Scientist: The target is the HTH-type transcriptional regulator NsrR from Pseudomonadota: MRLTLHTDYAFRILMHLTANNESLSTIDQIAKIYNISKNHLVKVVNTLVKAGFVEAIRGKGGGLRLAFKPKEINLGAVVRATEPDFALVECFLPTNSCIISPTCGLKHIFNKAISNFLKELDSYNLHDLSLNKEKIAGIAKI

The starting antibody Fv, numbered sequentially along each chain, is: VH: QVQLVQSGAEVKKPGESVKVSCKASGYNFAKYMHHWVRQAPGQGLEWMGWILAEADTEQYNEKFKGRVTITADKSTSTAYMELSSLRSEDTAVYYCARKDYYLAYWGQGTTVTVSS VL: DIQMTQSPSSLSASVGDRVTITCKASQNIYRNLAWYQQKPGKAPKLLISSISFLESGVPSRFSGSGSGTDFTLTISSLQPEDFATYFCQQMLMLIATFGQGTKVEIK

The two are predicted to dock like this:
């Protein structure tokens, strides 16, 4: 199972904005720092803005900021906003063609696994991620 | 400490303009978005717009577009709201507020009375 | 434009009562909802951000809940200082809209 690049980039954007919450960050700056294509980054930013996690300010001197405090941004909420589906097997899809789907015990097991995955993420916020910043900075100085 | 101090009460006639000031202290004025919100007597809160001085950018409520001008002076840490072509229904208390994710810090309000 | 509708517009309650105020958005505003308290002659005071997060100094008897379009402010045991008008507010895309307000009065 793999989260999309869309979700991965969303977390990178949010962590960057958490670390730089006293200034506006441009798409160009973030693209350069994380080596991400601008076109892909615009799409991810649009998703985050529409979901209310990020505010975008247009014009010269504009940029991006968090819309919420880091402790108010739940990791499970981000994944739900950036992952359109969690169809692990065909029978989760709207186009399900599995002939045993109505009685399939496997579907119920996968639903529980996905629920537990999101439940685990629901116990963390962006502030929890920032608590490791000093550890990483200390490693970089050796 | 964060403080927002607004200019004093004003009495105007219909067709005139009013300019309300909001002087900020205790923080870096240009880094924060300042909103203007009004409240007519016995009525609710009505958002008018905002300005962010560091980005030289503002946005207005469509209801007031063409009549409202929001400006900022970084050198004096002061935001301004000017409302033109005043009508009696513009009688209200006008608030400035600093955004800290939401509108966390408010000025004391400025009463503008428009009477014929 | 996103419309915010509060219910009820006013209510009467006694000290110690549980008070519930609802706010409905005309479209999904995700978690972009705040609650404000306003006493007569005073500027509004931010109580709750992002649906459920109490601002510093706000008593624990206040709580917020909801998602998407339907939101609730609850006062678990009303105190004398809680008689005020309450507003919900959204600011999605940096365009703010307030609910019309709910006046909480002494019975």
């Amino acid at each position: 199972m793999r989260l999309t690049l869309h979700t991965d980039y969303a977390f990178r954007i949010l962590m960057h904005l958490t670390a730089n919450n006293e200034s506006l960050s441009t798409i160009d700056q973030i693209a350069k720092i994380y080596n991400i294509s601008k076109n892909h980054l615009v799409k991810v930013v649009n998703t985050l803005v529409k979901a209310g996690f990020v505010e975008a300010i247009r014009g010269k001197g504009g940029g991006l900021r968090l819309a919420f405090k880091p402790k108010e941004i739940n990791l499970g909420a981000v994944v739900r906003a950036t992952e359109p589906d969690f169809a692990l097997v065909e029978c989760f899809l709207p186009t399900n063609s599995c002939i045993i789907s109505p009685t399939c015990g496997l579907k119920h097991i996968f639903n529980k696994a996905i629920s537990n995955f999101l439940k685990e993420l629901d116990s963390y916020n962006l502030h929890d991620l920032s608590l490791n910043k000093e550890k990483i900075a200390g490693i970089a100085k050796i | 400490q964060v403080q927002l101090v607004q200019s004093g009460a004003e009495v105007k006639k219909p067709g005139e303009s009013v300019k309300v000031s909001c002087k900020a202290s205790g923080y870096n004025f240009a880094k924060y978005m300042h909103h203007w919100v009004r409240q007519a007597p016995g009525q609710g809160l009505e958002w008018m717009g905002w300005i962010l001085a560091e980005a030289d950018t503002e946005q207005y409520n469509e209801k007031f577009k063409g009549r409202v001008t929001i400006t900022a002076d970084k050198s004096t840490s002061t935001a301004y709201m000017e409302l033109s072509s005043l009508r009696s229904e513009d009688t209200a208390v006008y608030y400035c507020a600093r955004k800290d994710y939401y509108l966390a810090y408010w000025g004391q309000g400025t009463t503008v009375t428009v009477s014929s | 434009d996103i419309q915010m509708t509060q219910s009820p517009s006013s209510l009467s309650a006694s000290v110690g009562d549980r008070v519930t105020i609802t706010c409905k958005a005309s479209q999904n505003i995700y978690r972009n909802l705040a609650w404000y308290q306003q006493k007569p002659g005073k500027a509004p005071k931010l109580l709750i951000s992002s649906i459920s997060f109490l601002e510093s100094g706000v008593p624990s008897r206040f709580s917020g809940s909801g998602s998407g379009t339907d939101f609730t402010l609850t006062i678990s045991s009303l105190q004398p200082e809680d008689f005020a008008t309450y507003f919900c507010q959204q600011m999605l895309m940096l365009i703010a809209t307030f609910g019309q307000g709910t006046k909480v009065e002494i019975k």

Colleague: Every structure and outcome here is predicted by computation, and no binding has been measured.

Scientist: What happens in the first round, with heavy-chain Tyr101Thr and Tyr102Leu?

Colleague: Predicted affinity is lower. In CDR-H3, Tyr101 lies along the target loop from Leu66 to Lys69, and Tyr102 rests against target Phe68. Threonine keeps only Phe68 of that stretch, though it adds a hydrogen bond to target Glu72. Leucine makes no lasting contact, and light-chain Arg31 loses Phe68 too. The new bond probably cannot replace two broad rings, and the starting sequence remains the working design.

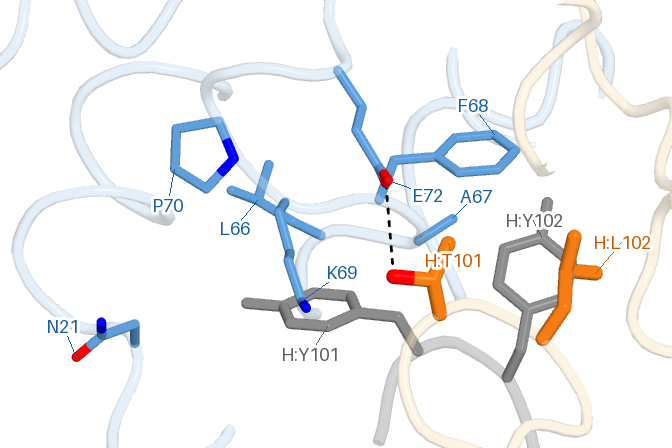
Heavy-chain Tyr101Thr and Tyr102Leu near target Phe68, Lys69 and Glu72, with old side chains gray, new ones orange and target residues blue. In every panel, a dashed line is a polar contact in that particular model; the description keeps to bonds found in a majority of the models.

Scientist: And heavy-chain Tyr101Leu with light-chain Ser50Ala?

Colleague: That gives much lower predicted affinity, and the complex cannot be placed reliably. Leucine removes the ring along the target loop, while alanine lacks the hydroxyl that CDR-L2 Ser50 uses to bond with target Glu72. Either loss could matter, and neither edit is kept.

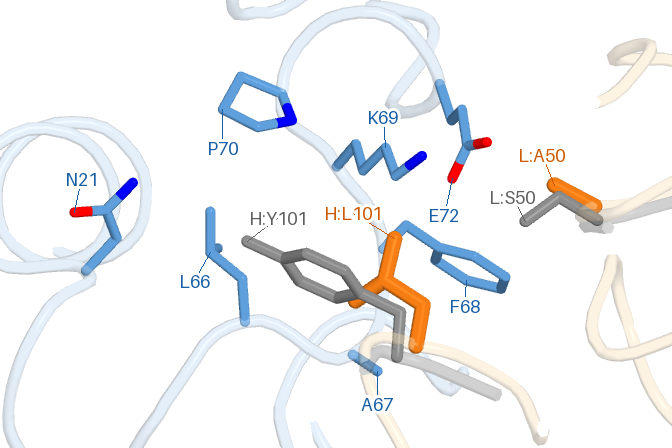
Heavy-chain Tyr101Leu and light-chain Ser50Ala with target Leu66 to Pro70 and Glu72.

Scientist: What does light-chain Arg31Leu do by itself?

Colleague: Predicted affinity comes out higher. This CDR-L1 arginine touches only target Phe68, whereas leucine nestles against target Phe53, Phe68 and Ala77. That patch is hydrophobic, so it plausibly prefers a nonpolar side chain to a charged one. Although light-chain Tyr30 loses contact with target Lys50, Leu31 enters the working design.

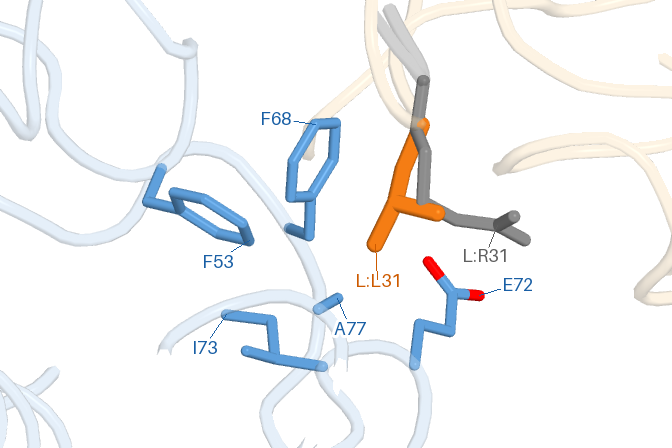
Light-chain Arg31Leu beside target Phe53, Phe68 and Ala77.

Scientist: How about light-chain Tyr30Phe and Leu94Pro?

Colleague: The pair lowers predicted affinity sharply and is dropped. Phenylalanine keeps the tyrosine's contacts with target Ala51 and Ala81, but in CDR-L3, proline gives up the leucine's contact with target Glu55. Neighboring light-chain Met93 shifts from target Val49 to Glu55, and heavy-chain Lys31 gains a backbone hydrogen bond with target Arg65. Proline may distort CDR-L3, though the missing tyrosine hydroxyl could also contribute.

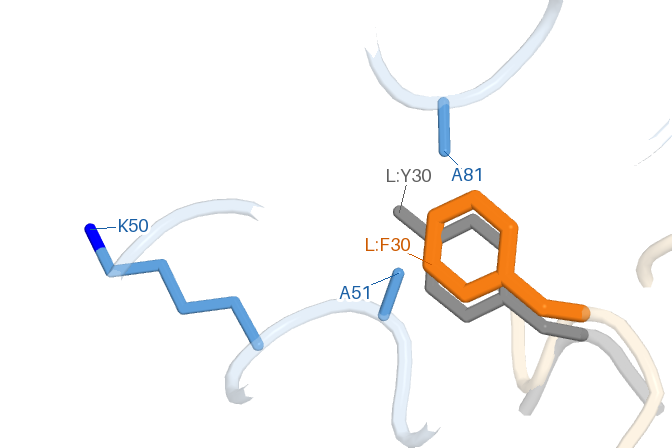
Light-chain Tyr30Phe with target Lys50, Ala51 and Ala81.

Scientist: What comes of heavy-chain Thr57Asn with light-chain Leu31Tyr?

Colleague: Predicted affinity is essentially unchanged, so the working design stands. In CDR-H2, asparagine preserves the threonine's hydrogen bond to the backbone of target Arg58 and also touches target Ile57. Tyrosine holds target Phe68 and Ala77 but not Phe53, and heavy-chain Tyr101 picks up target Leu66. Both edits may be tolerated, or their effects may cancel.

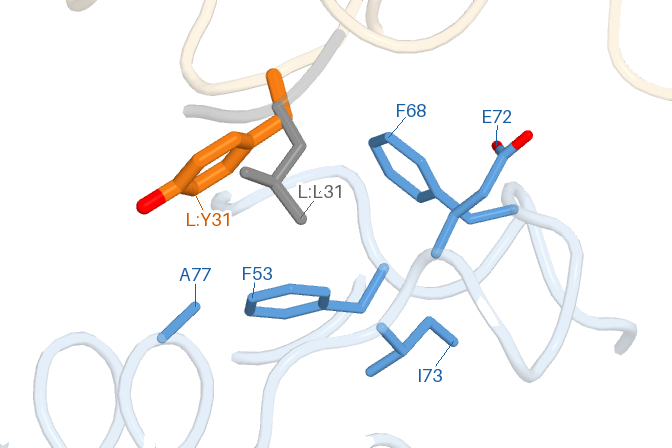
Light-chain Leu31Tyr near target Phe53, Phe68 and Ala77.

Scientist: Suppose the edits are heavy-chain Glu54Asp and light-chain Leu31Arg?

Colleague: Then predicted affinity is lower, and both are set aside. CDR-H2 Glu54 only grazes target Leu24, Lys60 and Gly61, and the shorter aspartate makes no consistent contact. Restoring arginine surrenders target Phe53 and Ala77, and light-chain Ser50 loses its hydrogen bond to target Glu72. This fits the earlier preference for leucine over arginine.

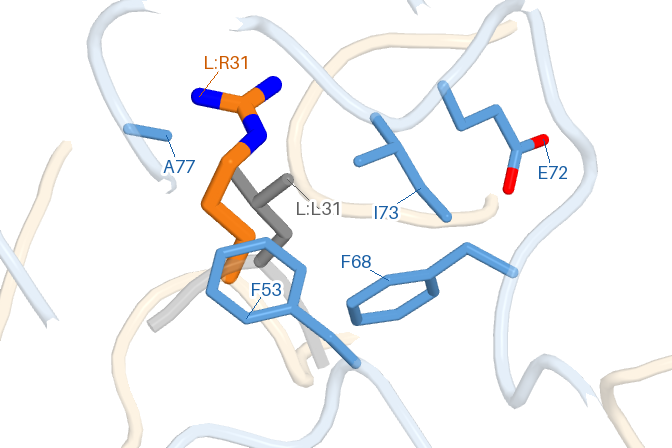
Light-chain Leu31Arg with target Phe53, Phe68, Glu72 and Ala77.

Scientist: Where do heavy-chain Tyr102Val and light-chain Asn32Ile lead?

Colleague: To far lower predicted affinity, so neither stays. Valine loses the tyrosine's hold on target Phe68. In CDR-L1, isoleucine keeps the asparagine's contact with Phe68 and adds target Gly52. Other contacts appear too, including light-chain Ser50 with Phe68 and heavy-chain Tyr101 with target Leu66. Those gains apparently cannot offset the missing ring, or perhaps crowding by isoleucine.

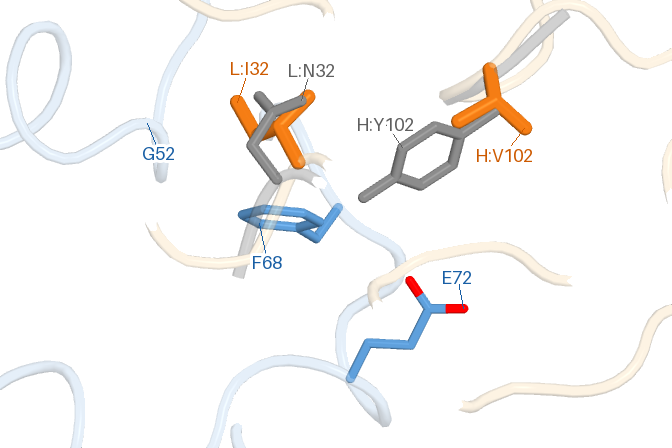
Heavy-chain Tyr102Val and light-chain Asn32Ile around target Gly52 and Phe68.

Scientist: What about Lys31Glu and Tyr101Arg, both in the heavy chain?

Colleague: Predicted affinity is much lower, with no dependable binding arrangement, and the edits are discarded. CDR-H1 Lys31 only brushes target Glu22 and Arg65, while Tyr101 covers target Ala67, Phe68 and Lys69. Arginine would trade that ring for a positive charge near Lys69, which seems the likelier problem, but the charge reversal at position 31 may share the blame.

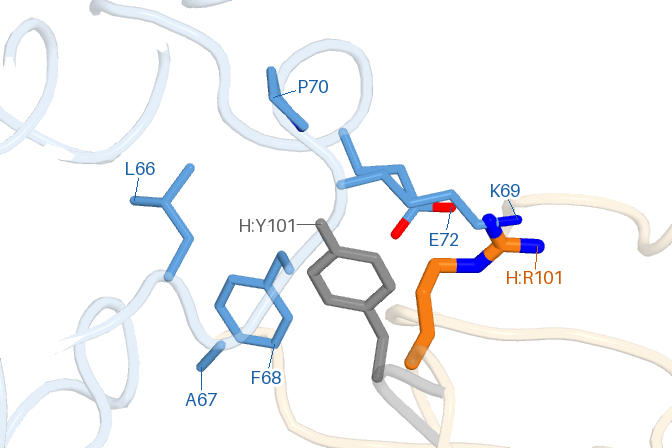
Heavy-chain Tyr101Arg laid onto the working design's pose, beside target Ala67, Phe68 and Lys69.

Scientist: And light-chain Phe53Met alone?

Colleague: Lower predicted affinity, so the phenylalanine stays. Both side chains lie against target Glu72 from CDR-L2, so the contacts don't explain the difference. A rigid, flat ring may simply cover that surface better than flexible methionine.

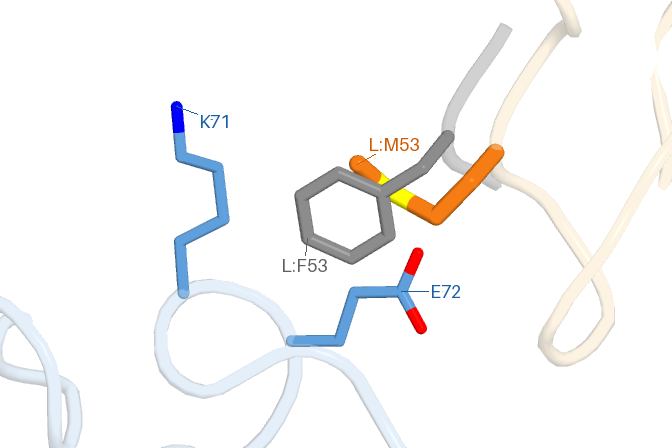
Light-chain Phe53Met next to target Lys71 and Glu72.

Scientist: How does a round with heavy-chain Glu54Ser and Tyr101Pro go?

Colleague: Predicted affinity drops far lower, and no trustworthy pose emerges. Glu54 is only marginally engaged, whereas proline removes the ring covering target Ala67 to Lys69 and constrains the CDR-H3 backbone. I suspect the proline, although the pairing cannot prove it. The working design is unchanged.

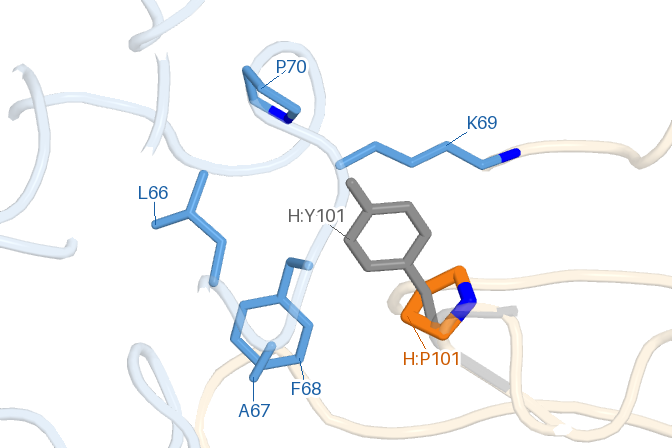
Heavy-chain Tyr101Pro laid onto the working design's pose, with target Leu66 to Pro70.

Scientist: What do light-chain Leu31Ile and Asn32Arg bring?

Colleague: They bring lower predicted affinity and are not retained. Arginine reaches beyond target Phe68 to Gly52 and Ala67, bonding to the Ala67 backbone and forming a salt bridge with target Glu55. However, isoleucine loses target Phe53 and Ala77, and heavy-chain Tyr102 comes away from Phe68. The new polar contacts seem not to repay that disturbed hydrophobic packing.

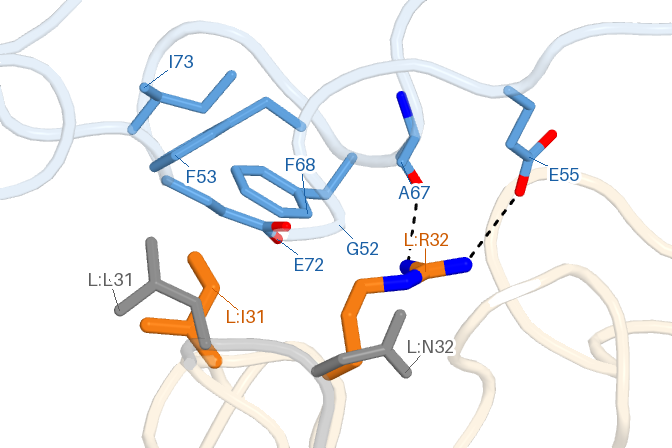
Light-chain Leu31Ile and Asn32Arg among target Phe53, Glu55, Ala67 and Phe68.

Scientist: What if the light chain takes Asn32Ser and Ser50Thr?

Colleague: Predicted affinity is higher, and both join the working design. Serine maintains the asparagine's contact with target Phe68 using less bulk. Threonine keeps the hydrogen bond to target Glu72 and adds contact with Phe68, plausibly through its extra methyl group. The edits may complement each other, but their shares cannot be separated.

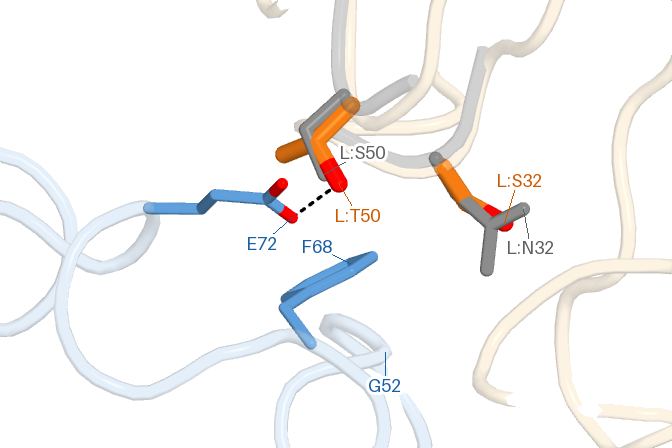
Light-chain Asn32Ser and Ser50Thr near target Gly52, Phe68 and Glu72.

Scientist: Does light-chain Tyr30Leu change anything?

Colleague: It makes predicted affinity lower, so tyrosine remains. Leucine still touches Ala51 on the target helix, and heavy-chain Tyr101 even gains target Leu66. The contacts offer no clear reason, though tyrosine's size or hydroxyl may suit this spot better.

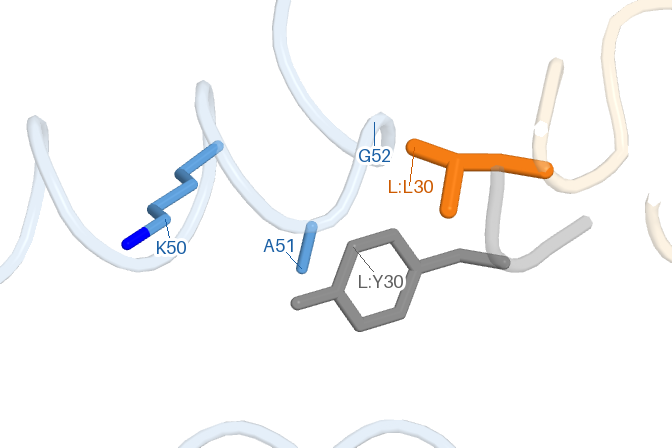
Light-chain Tyr30Leu beside target Lys50, Ala51 and Gly52.

Scientist: And heavy-chain Tyr102Phe together with light-chain Ser32Thr?

Colleague: For that pair, predicted affinity is lower, and neither is adopted. Both positions keep their contact with target Phe68, and threonine adds target Gly52. No lost contact accounts for it. The tyrosine hydroxyl may matter, or a branched side chain at position 32 may fit poorly.

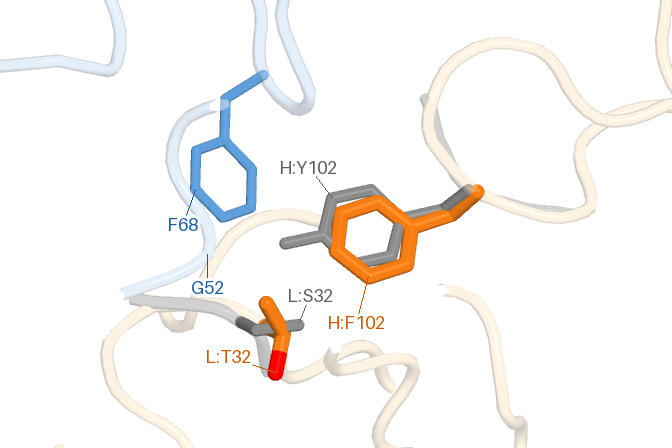
Heavy-chain Tyr102Phe and light-chain Ser32Thr with target Gly52 and Phe68.

Scientist: How do light-chain Ser32Gly and Ser49Arg fare?

Colleague: Predicted affinity moves higher, and both are carried forward. At framework position 49, serine's hydrogen bond to target Glu72 becomes a salt bridge, with arginine lying against Glu72 and Lys69 despite the lysine's like charge. Glycine retains only a faint contact with target Phe68. The salt bridge is a plausible source of the gain, but glycine may also relieve crowding.

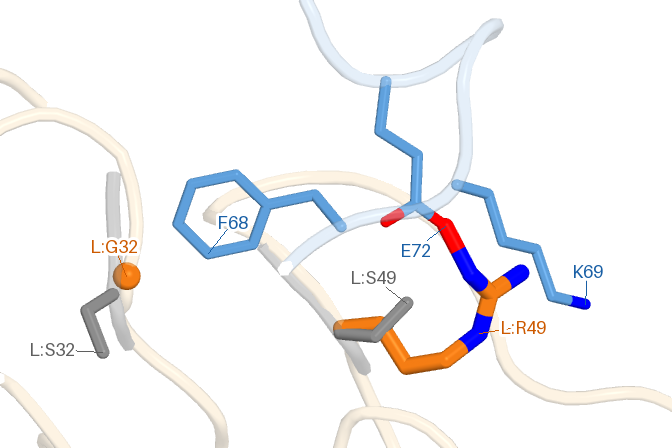
Light-chain Ser32Gly and Ser49Arg near target Phe68, Lys69 and Glu72.

Scientist: Which design is best overall?

Colleague: This working design, carrying light-chain Arg31Leu, Asn32Gly, Ser49Arg and Ser50Thr relative to the start. Its predicted affinity is far higher, and its interface is modelled with confidence. The sequence is: VH: QVQLVQSGAEVKKPGESVKVSCKASGYNFAKYMHHWVRQAPGQGLEWMGWILAEADTEQYNEKFKGRVTITADKSTSTAYMELSSLRSEDTAVYYCARKDYYLAYWGQGTTVTVSS VL: DIQMTQSPSSLSASVGDRVTITCKASQNIYLGLAWYQQKPGKAPKLLIRTISFLESGVPSRFSGSGSGTDFTLTISSLQPEDFATYFCQQMLMLIATFGQGTKVEIK

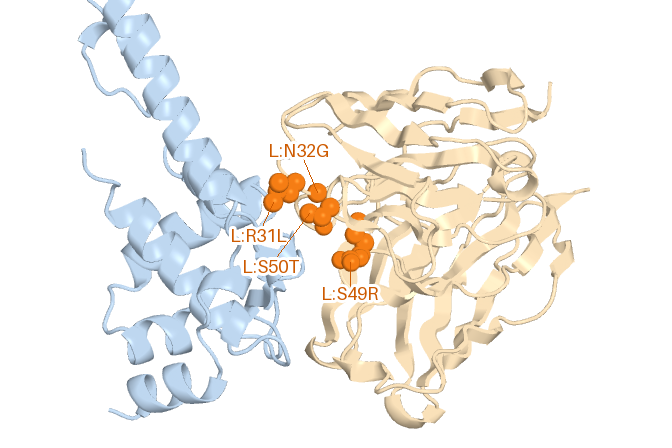
The whole final complex, with the target pale blue, the binder pale orange and side chains that differ from the start as orange spheres.

Scientist: So what does this target want from a binder?

Colleague: The predictions favor surrounding target Phe68 with heavy-chain Tyr101 and Tyr102, light-chain Thr50, and a hydrophobic residue at light-chain 31, where leucine also reaches target Phe53 and Ala77. Target Glu72 suits a hydroxyl at light-chain 50, arginine at 49 and a ring at 53. Light-chain 30 favors tyrosine over leucine, and light-chain 32 seems best kept small, although it never changes alone.

Around that core, the final model retains the salt bridge from heavy-chain Lys99 to target Glu55, heavy-chain Leu52 against target Ile57, and the hydrogen bond from heavy-chain Thr57 to the target Arg58 backbone. Light-chain Met93 and Leu94 meet target Val49 and Glu55.

The predictions argue against arginine at light-chain 31 and, from paired edits only, against replacing either CDR-H3 tyrosine, adding bulk at light-chain 32, or putting proline at light-chain 94. Extra contacts appear to help little when the packing around target Phe68 suffers.